User: An arginine on a helix of my target, a DUF2277 domain-containing protein from Labilithrix luteola, meets all three heavy-chain binding loops of an antibody Fv. What surrounds it?

Target: MCRSIRVLHDFQPPTTEEEVRAAALQYVRKVSGMTKPTRGSTEAFERAVDEVEKATRLLLDALPPRDEPRTREGERAKARLRWQRRTA

Starting Fv: VH: EVQLVESGGGLVQPGGSLRLSCAASGYTIYSYIMHWVRQAPGKGLEWIGGISVFGGTTIFSPKFKGRFTISADTSKNTAYLQMNSLRAEDTAVYYCARSFLRSPFDYWGQGTLVTVSS VL: DIQMTQSPSSLSASVGDRVTITCRASSSASNLRVHWYQQKPGKAPKLLIYSNKYLQSGVPSRFSGSRSGTDFTLTISSLQPEDFATYYCQQSLTLPTFGQGTKVEIK

Backbone model:
């Protein structure tokens, strides 16, 4: 499987533009089967990334804040625990 | 480096109009929300409204709806505050500031003074 | 709208003093997010603390923030001469609203 798209909602420090765009790019790569666009598909690929990013930002802006924000450390720790359970 | 520079302030008579500009550099305004905040002399900060270019929306404090409008020109990387039917109580320094999603205002311009008097 | 009532309006303190500024929110929502800004005379506001308690990059560690119920507090643990300024809280759960400000004067 390609690299998983991770949670973006309500982080400390705040979720960045780069993190949102990286998630959108990962999605478009997965569904298109392209790591990067071909010369003939560049415009369509880039537009798809832009539209997915836009939809993602609109969702994140609409979601209410959590009682406690997520931390990147805390999310990594959860991921390690899930992986350990699968391999144990 | 991210910078925000306001311009267009000055002296205007009551009932007049003025358009302020907030020129951004070091990032694209399309990706962020641009806010306008004012501060009357000796007074506190007051949020006017903001524009989300990527979302296609503007939002205003209820106090300012109707007389002020906010717009942006992404080709100039600039946001605007159009102020109409100005009154003496609109005399203030006007700041622009940016945010991403629900984040705080991390960068502010230096402010531009608007004086409304006869 | 959520109102932010800031106190005191002003205070005088000496270098080295511990200074505490409070904003009271009109809402008890558990997910309130309050930010703190410093403004020096003639300058734009500068972000100090975001989301109640997190220190902005480049801000000295003598600044801290906390929440107890509807009270949000900015603390300066040892006041320095450069901390002469006006401080504002701002909530971002709903449409942004600012507290009225606290002017800190150093004796």
């Amino acid at each position: 499987m390609c690299r998983s798209i991770r949670v973006l909602h309500d982080f400390q420090p705040p979720t960045t533009e780069e993190e949102v765009r990286a998630a959108a790019l990962q999605y478009v790569r997965k569904v298109s089967g392209m790591t990067k666009p071909t010369r003939g598909s560049t415009e369509a690929f880039e537009r798809a990334v832009d539209e997915v990013e836009k939809a993602t930002r609109l969702l994140l802006d609409a979601l209410p804040p959590r009682d406690e924000p997520r931390t990147r450390e805390g999310e990594r720790a959860k991921a390690r625990l899930r992986w350990q359970r699968r391999t144990a | 480096e991210v910078q925000l520079v306001e311009s267009g302030g000055g002296l205007v008579q009551p009932g007049g109009s003025l358009r302020l500009s907030c020129a951004a550099s070091g990032y694209t305004i399309y990706s962020y929300i641009m806010h306008w905040v004012r501060q009357a002399p000796g007074k506190g900060l007051e949020w006017i409204g903001g524009i989300s270019v990527f979302g296609g929306t503007t939002i205003f404090s209820p106090k300012f709806k109707g007389r002020f409008t906010i717009s942006a020109d992404t080709s100039k990387n600039t946001a605007y505050l159009q102020m109409n039917s100005l009154r003496a109580e609109d005399t203030a320094v006007y700041y622009c500031a940016r945010s991403f999603l629900r984040s705080p205002f991390d960068y502010w311009g230096q402010g531009t003074l608007v004086t409304v008097s006869s | 709208d959520i109102q932010m009532t800031q106190s005191p309006s002003s205070l005088s303190a000496s270098v080295g003093d511990r200074v505490t500024i409070t904003c009271r929110a009109s809402s008890s929502a558990s997910n309130l997010r309050v930010h703190w800004y410093q403004q020096k005379p003639g300058k734009a506001p500068k972000l100090l603390i975001y989301s109640n308690k997190y220190l902005q990059s480049g801000v000295p560690s003598r600044f801290s923030g906390s929440r107890s119920g509807t009270d949000f507090t900015l603390t300066i643990s040892s006041l320095q001469p450069e901390d002469f300024a006006t401080y504002y809280c701002q909530q971002s759960l709903t449409l942004p609203t600012f507290g009225q400000g606290t002017k800190v004067e150093i004796k």

Model: That is target Arg57, flanked by Glu17 and Asp61. The light chain covers the target's loops around Pro13 and Pro65. Every structure and outcome here is a computed prediction, not a laboratory measurement. Numbering is sequential along each chain, and residues without a heavy-chain or light-chain label are the target's.

User: Call the running best the template. The first trial is heavy-chain M34I/S103G. The methionine has no stable target contact, and the serine grazes Pro14. Would this bind better or worse?

Model: Worse, by prediction. Neither new residue holds a contact, and heavy-chain Leu101 leaves Arg57, although the light chain gains contact with Gln12. Glycine may loosen the loop, but the mutations cannot be judged separately.

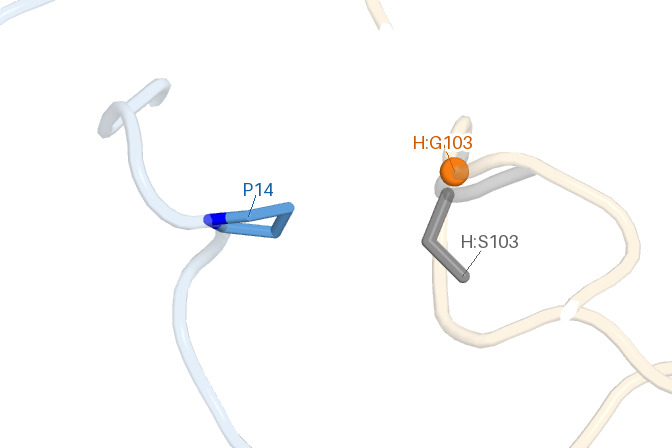
Heavy-chain S103G near Pro14, with the old side chain gray, the new orange and target residues blue. Dashes in these pictures mark polar contacts in a single prediction; the text counts only contacts that most of the models share.

User: In heavy-chain S31K/S103N, the first serine hydrogen-bonds to Glu17 and, through its backbone, Arg57; the second brushes Pro14. Is the variant likely stickier?

Model: Yes, likely stickier, and it becomes the template. Lysine forms a salt bridge with Glu53 despite nearby Arg21, while asparagine rests on Pro14. Either could supply the gain.

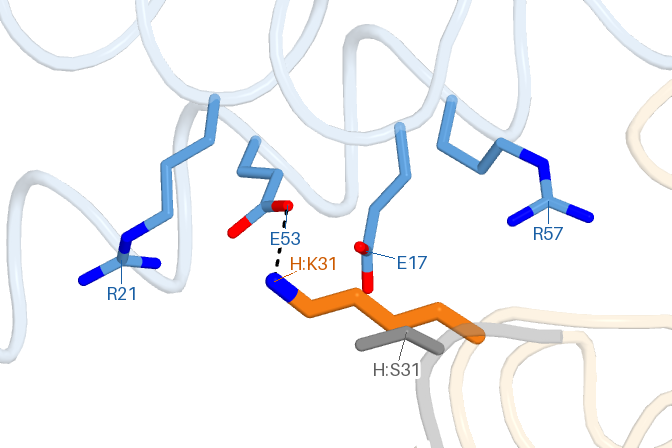
Heavy-chain S31K with Glu17, Arg21, Glu53 and Arg57.

User: Heavy-chain K31Y replaces that lysine bridging to Glu53. Should it keep, gain or lose binding?

Model: It is likely to lose a great deal. Tyrosine lies against Glu17 and Glu53 but cannot form a salt bridge, suggesting that charge matters more here than bulk.

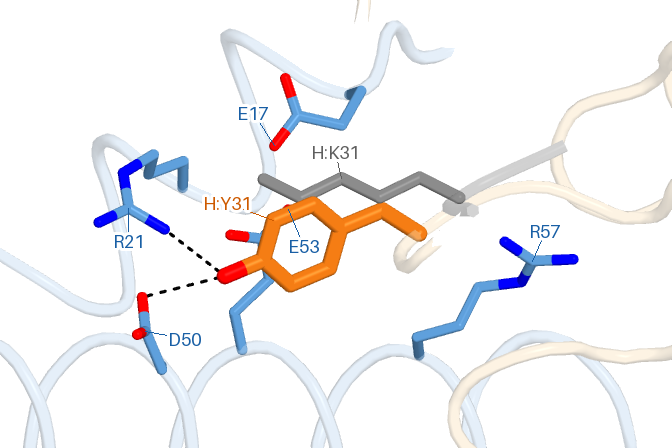
Heavy-chain K31Y with Glu17, Glu53 and Arg57.

User: Heavy-chain Arg102 hydrogen-bonds to the Leu63 backbone and leans on Pro65. Should R102W bind worse than the template?

Model: Yes, it is predicted to be worse. Tryptophan loses both contacts and only skims Asp61. Its rigid ring probably cannot reach the backbone as a flexible, charged side chain can.

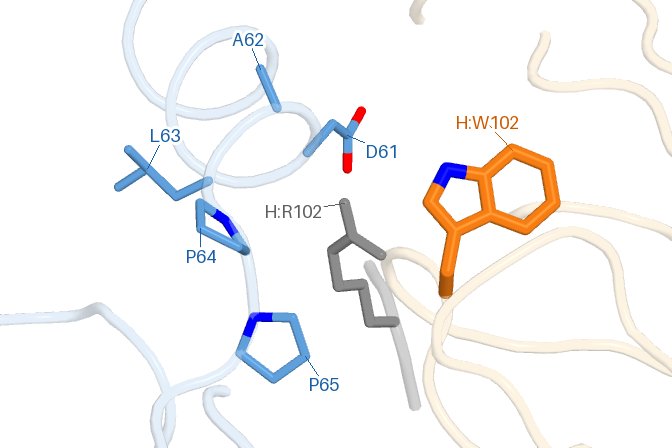
Heavy-chain R102W with Asp61, Leu63 and Pro65.

User: Light-chain Asn31 touches Pro65 and hydrogen-bonds to its backbone. Does N31D bind less or more avidly?

Model: Far less avidly, as modelled. Aspartate still touches Pro65, but the hydrogen bond disappears, and heavy-chain Arg102 and light-chain Arg33 slip off that proline. The backbone carbonyl probably needs a donor, which asparagine offers and aspartate lacks.

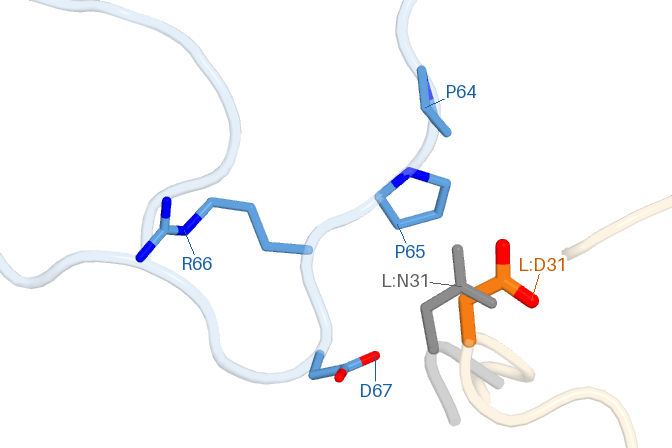
Light-chain N31D beside Pro64 through Asp67.

User: Heavy-chain Phe100 nestles among Thr15, Thr16, Glu17, Val20 and Arg57. Would F100R bind better or worse?

Model: Worse, the prediction says. Arginine gives up that packing and sits close to Arg57, so lost surface contact and charge repulsion may both contribute.

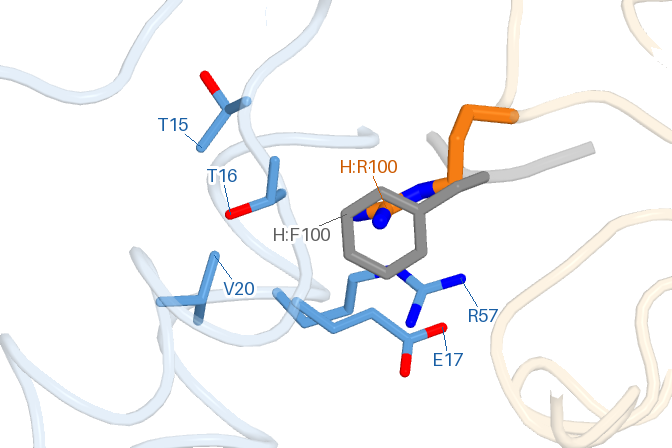
Heavy-chain F100R with Thr15, Glu17, Val20 and Arg57.

User: Heavy-chain Leu101 lies against Arg57, Leu60 and Asp61. Is L101K likely to make the binder stickier?

Model: No, likely much less sticky. Lysine touches Leu60 and Asp61 and hydrogen-bonds to the Leu60 backbone, but leaves Arg57, while heavy-chain Phe100 loses Val20. A charge seems to unsettle this hydrophobic patch.

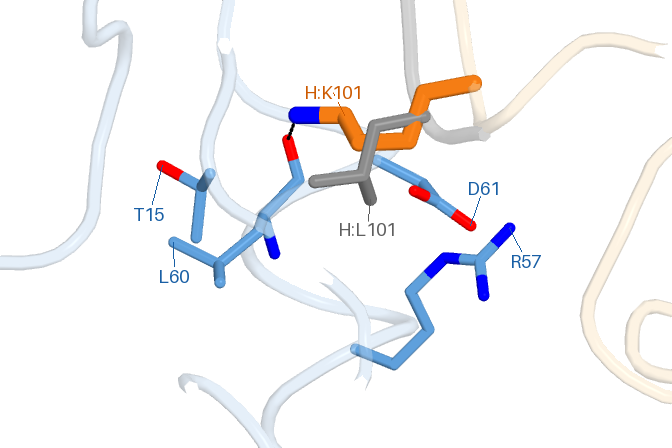
Heavy-chain L101K with Arg57, Leu60 and Asp61.

User: Heavy-chain F100I puts a branched side chain in place of the ring spanning Thr15, Thr16, Glu17, Val20 and Arg57. Is binding kept, gained or lost?

Model: Some is likely lost. Isoleucine only brushes Pro14 and Thr15, and heavy-chain Leu101 loses Leu60. Hydrophobicity alone apparently cannot replace the ring's reach and shape.

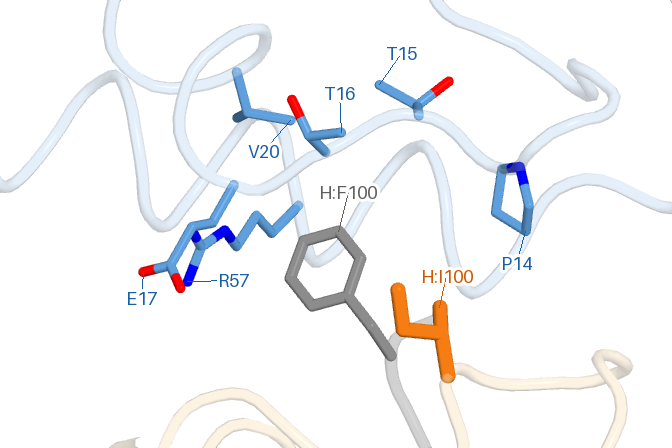
Heavy-chain F100I with Pro14, Thr15, Val20 and Arg57.

User: Light-chain Arg33 forms a salt bridge with Asp10, rests on Pro65 and hydrogen-bonds to the Arg66 backbone. Should R33E bind worse?

Model: Yes, far worse by prediction. The variant cannot be placed reliably on the target, so its contacts are unknown. Repulsion between glutamate and Asp10 is a plausible cause.

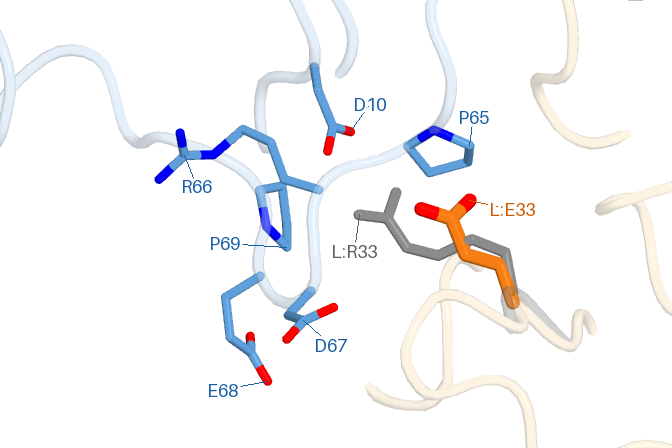
Light-chain R33E laid onto the earlier design's pose, with Asp10, Pro65 and Arg66.

User: Heavy-chain R102K changes the arginine contacting Pro65 and the Leu63 backbone. Does it bind less or more avidly?

Model: More avidly, as computed, so it becomes the template. Lysine hydrogen-bonds to the Asp61 backbone, and heavy-chain Lys31 and Phe54 shift their helix contacts. Its smaller charged tip may fit better, though the contacts do not clearly explain the gain.

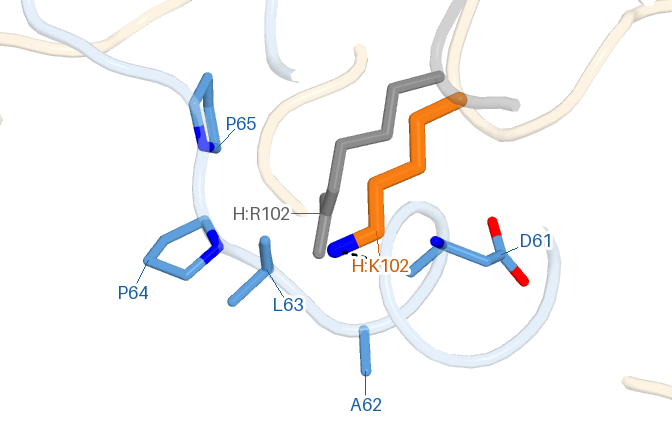
Heavy-chain R102K with Asp61, Leu63 and Pro65.

User: Heavy-chain Ile33 scarcely reaches Asp61. Would I33K bind better or worse?

Model: Better, by prediction, and the mutation joins the template. Lysine forms a salt bridge with Asp61 while other contacts hold, so its length and charge probably put a nearly idle position to work.

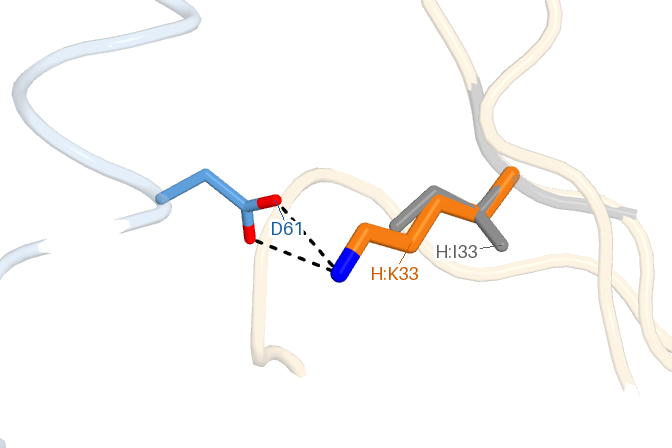
Heavy-chain I33K with Asp61.

User: Heavy-chain Y32W/F100G replaces the tyrosine hydrogen-bonded to Glu17 and the phenylalanine lodged between Thr15, Val20 and Arg57. Is that likely stickier?

Model: No, likely less sticky. Tryptophan just grazes Glu17, glycine makes no lasting contact, and heavy-chain Lys31 loses a salt bridge to Glu17. The missing phenyl ring is a likely contributor, but this trial does not isolate it.

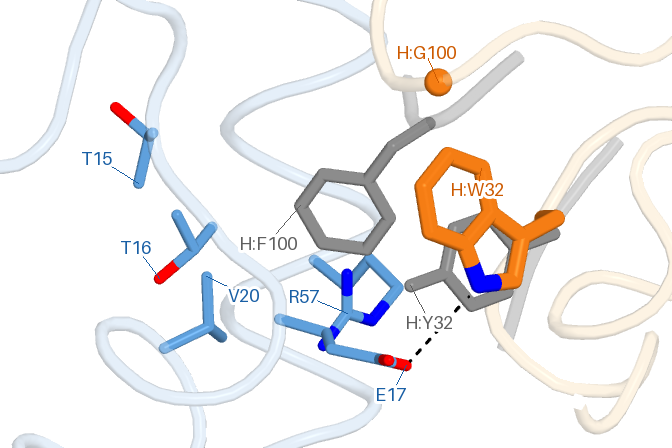
Heavy-chain Y32W/F100G with Thr15, Glu17, Val20 and Arg57.

User: In light-chain R33K/Y54L, the arginine holds Asp10, Pro65 and Arg66, while the tyrosine touches Gln12 and Pro69 and hydrogen-bonds to Glu68. Should binding hold, rise or fall?

Model: It is expected to fall sharply. Lysine keeps Asp10 and Pro65 but misses the Arg66 backbone, and leucine keeps only Gln12. Either mutation could loosen the grip on the loop from Arg66 to Pro69.

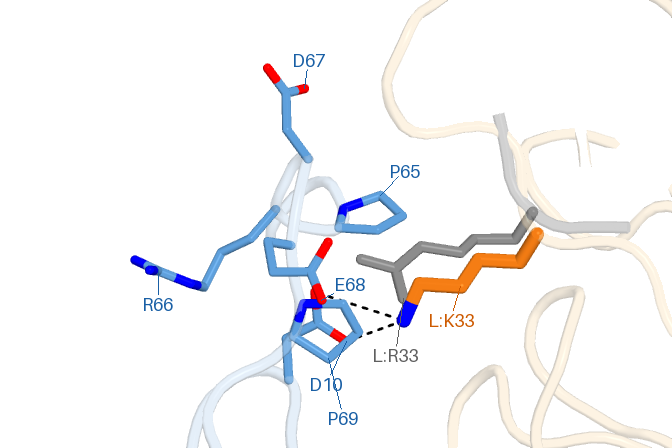
Light-chain R33K with Asp10, Pro65 and Arg66.

User: Heavy-chain K31S/K33P replaces one lysine paired with Glu17 and Glu53 and another paired with Asp61. Should it bind worse than the template?

Model: Yes, it is predicted to be far worse. Serine touches Glu17 and bonds to Arg57 through its own backbone, while proline hardly meets Arg57. The lost salt bridges probably matter, and proline may also distort the loop.

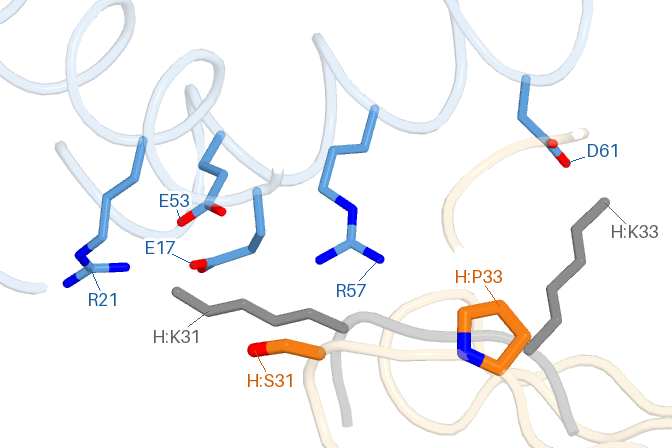
Heavy-chain K31S/K33P with Glu17, Glu53, Arg57 and Asp61.

User: Heavy-chain K31S/F100L changes the lysine at Glu17 and Glu53 along with the ring beside Thr16 and Val20. Does it bind less or more avidly?

Model: Much less avidly, as modelled. Serine touches and hydrogen-bonds to Arg57, and leucine retains only Thr16. Losses of charge pairing and packing likely add up.

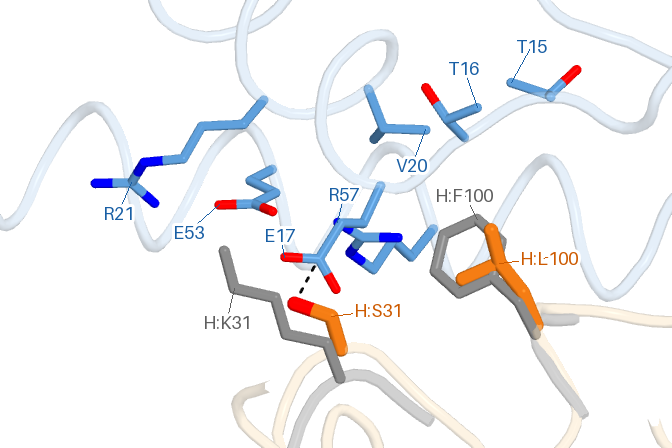
Heavy-chain K31S/F100L with Thr16, Glu17, Glu53 and Arg57.

User: Light-chain R33S swaps the arginine contacting Asp10, Pro65 and Arg66 for serine. Would it bind better or worse?

Model: Far worse, by prediction. Serine merely skims Gln12. Light-chain Ser30 and Asn31 find new hydrogen bonds to the target's backbone, but these apparently cannot replace a long cation linking two target loops.

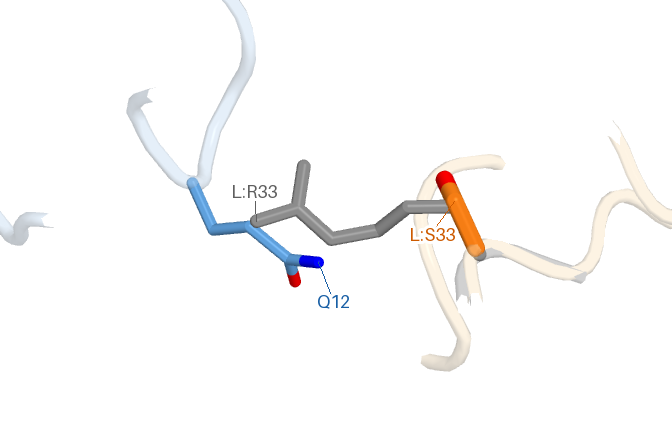
Light-chain R33S near Gln12, with the old binder laid onto the new pose.

User: Heavy-chain Phe54 rests on Arg57 and Leu58. Is F54D likely to make the binder stickier?

Model: No, likely unchanged, so the template stays. Aspartate forms salt bridges with Lys54 and Arg57, which seem to offset the lost ring packing.

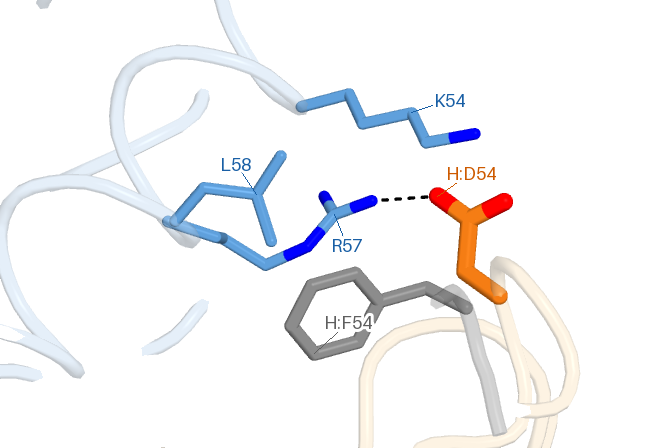
Heavy-chain F54D with target Lys54, Arg57 and Leu58.

User: Which design is best overall?

Model: Heavy-chain S31K/I33K/R102K/S103N, with the light chain unchanged. It is predicted to bind far better than the starting Fv, and its interface is modelled with confidence.

Final Fv: VH: EVQLVESGGGLVQPGGSLRLSCAASGYTIYKYKMHWVRQAPGKGLEWIGGISVFGGTTIFSPKFKGRFTISADTSKNTAYLQMNSLRAEDTAVYYCARSFLKNPFDYWGQGTLVTVSS VL: DIQMTQSPSSLSASVGDRVTITCRASSSASNLRVHWYQQKPGKAPKLLIYSNKYLQSGVPSRFSGSRSGTDFTLTISSLQPEDFATYYCQQSLTLPTFGQGTKVEIK

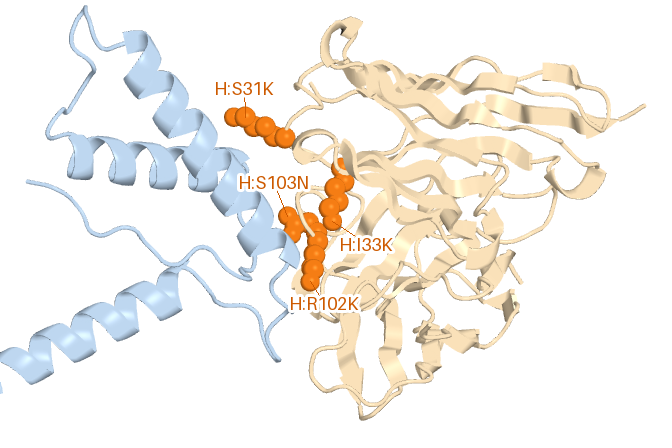
The final complex, with the target pale blue, the binder pale orange and side chains that differ from the start as orange spheres.

User: What does this target want from a binder?

Model: The predictions favor a hydrophobic center ringed by well-placed positive charges. Heavy-chain Phe100 and Leu101 form the center, against Val20, Arg57 and Leu60. Around it, heavy-chain Lys31 pairs with Glu17 and Glu53, heavy-chain Lys33 pairs with Asp61, and heavy-chain Lys102 reaches the backbone of Asp61 and Leu63. Heavy-chain Asn103 touches Pro14, though its own contribution is unknown, and heavy-chain position 54 accepts either phenylalanine or aspartate.

Along the target's loops, they favor light-chain Arg33, joining Asp10 to Pro65 and Arg66, and a hydrogen-bond donor at light-chain position 31. They argue against acids at those two light-chain positions, charges in the hydrophobic center, smaller side chains at heavy-chain 100, and aromatic rings at heavy-chain 31 or 102.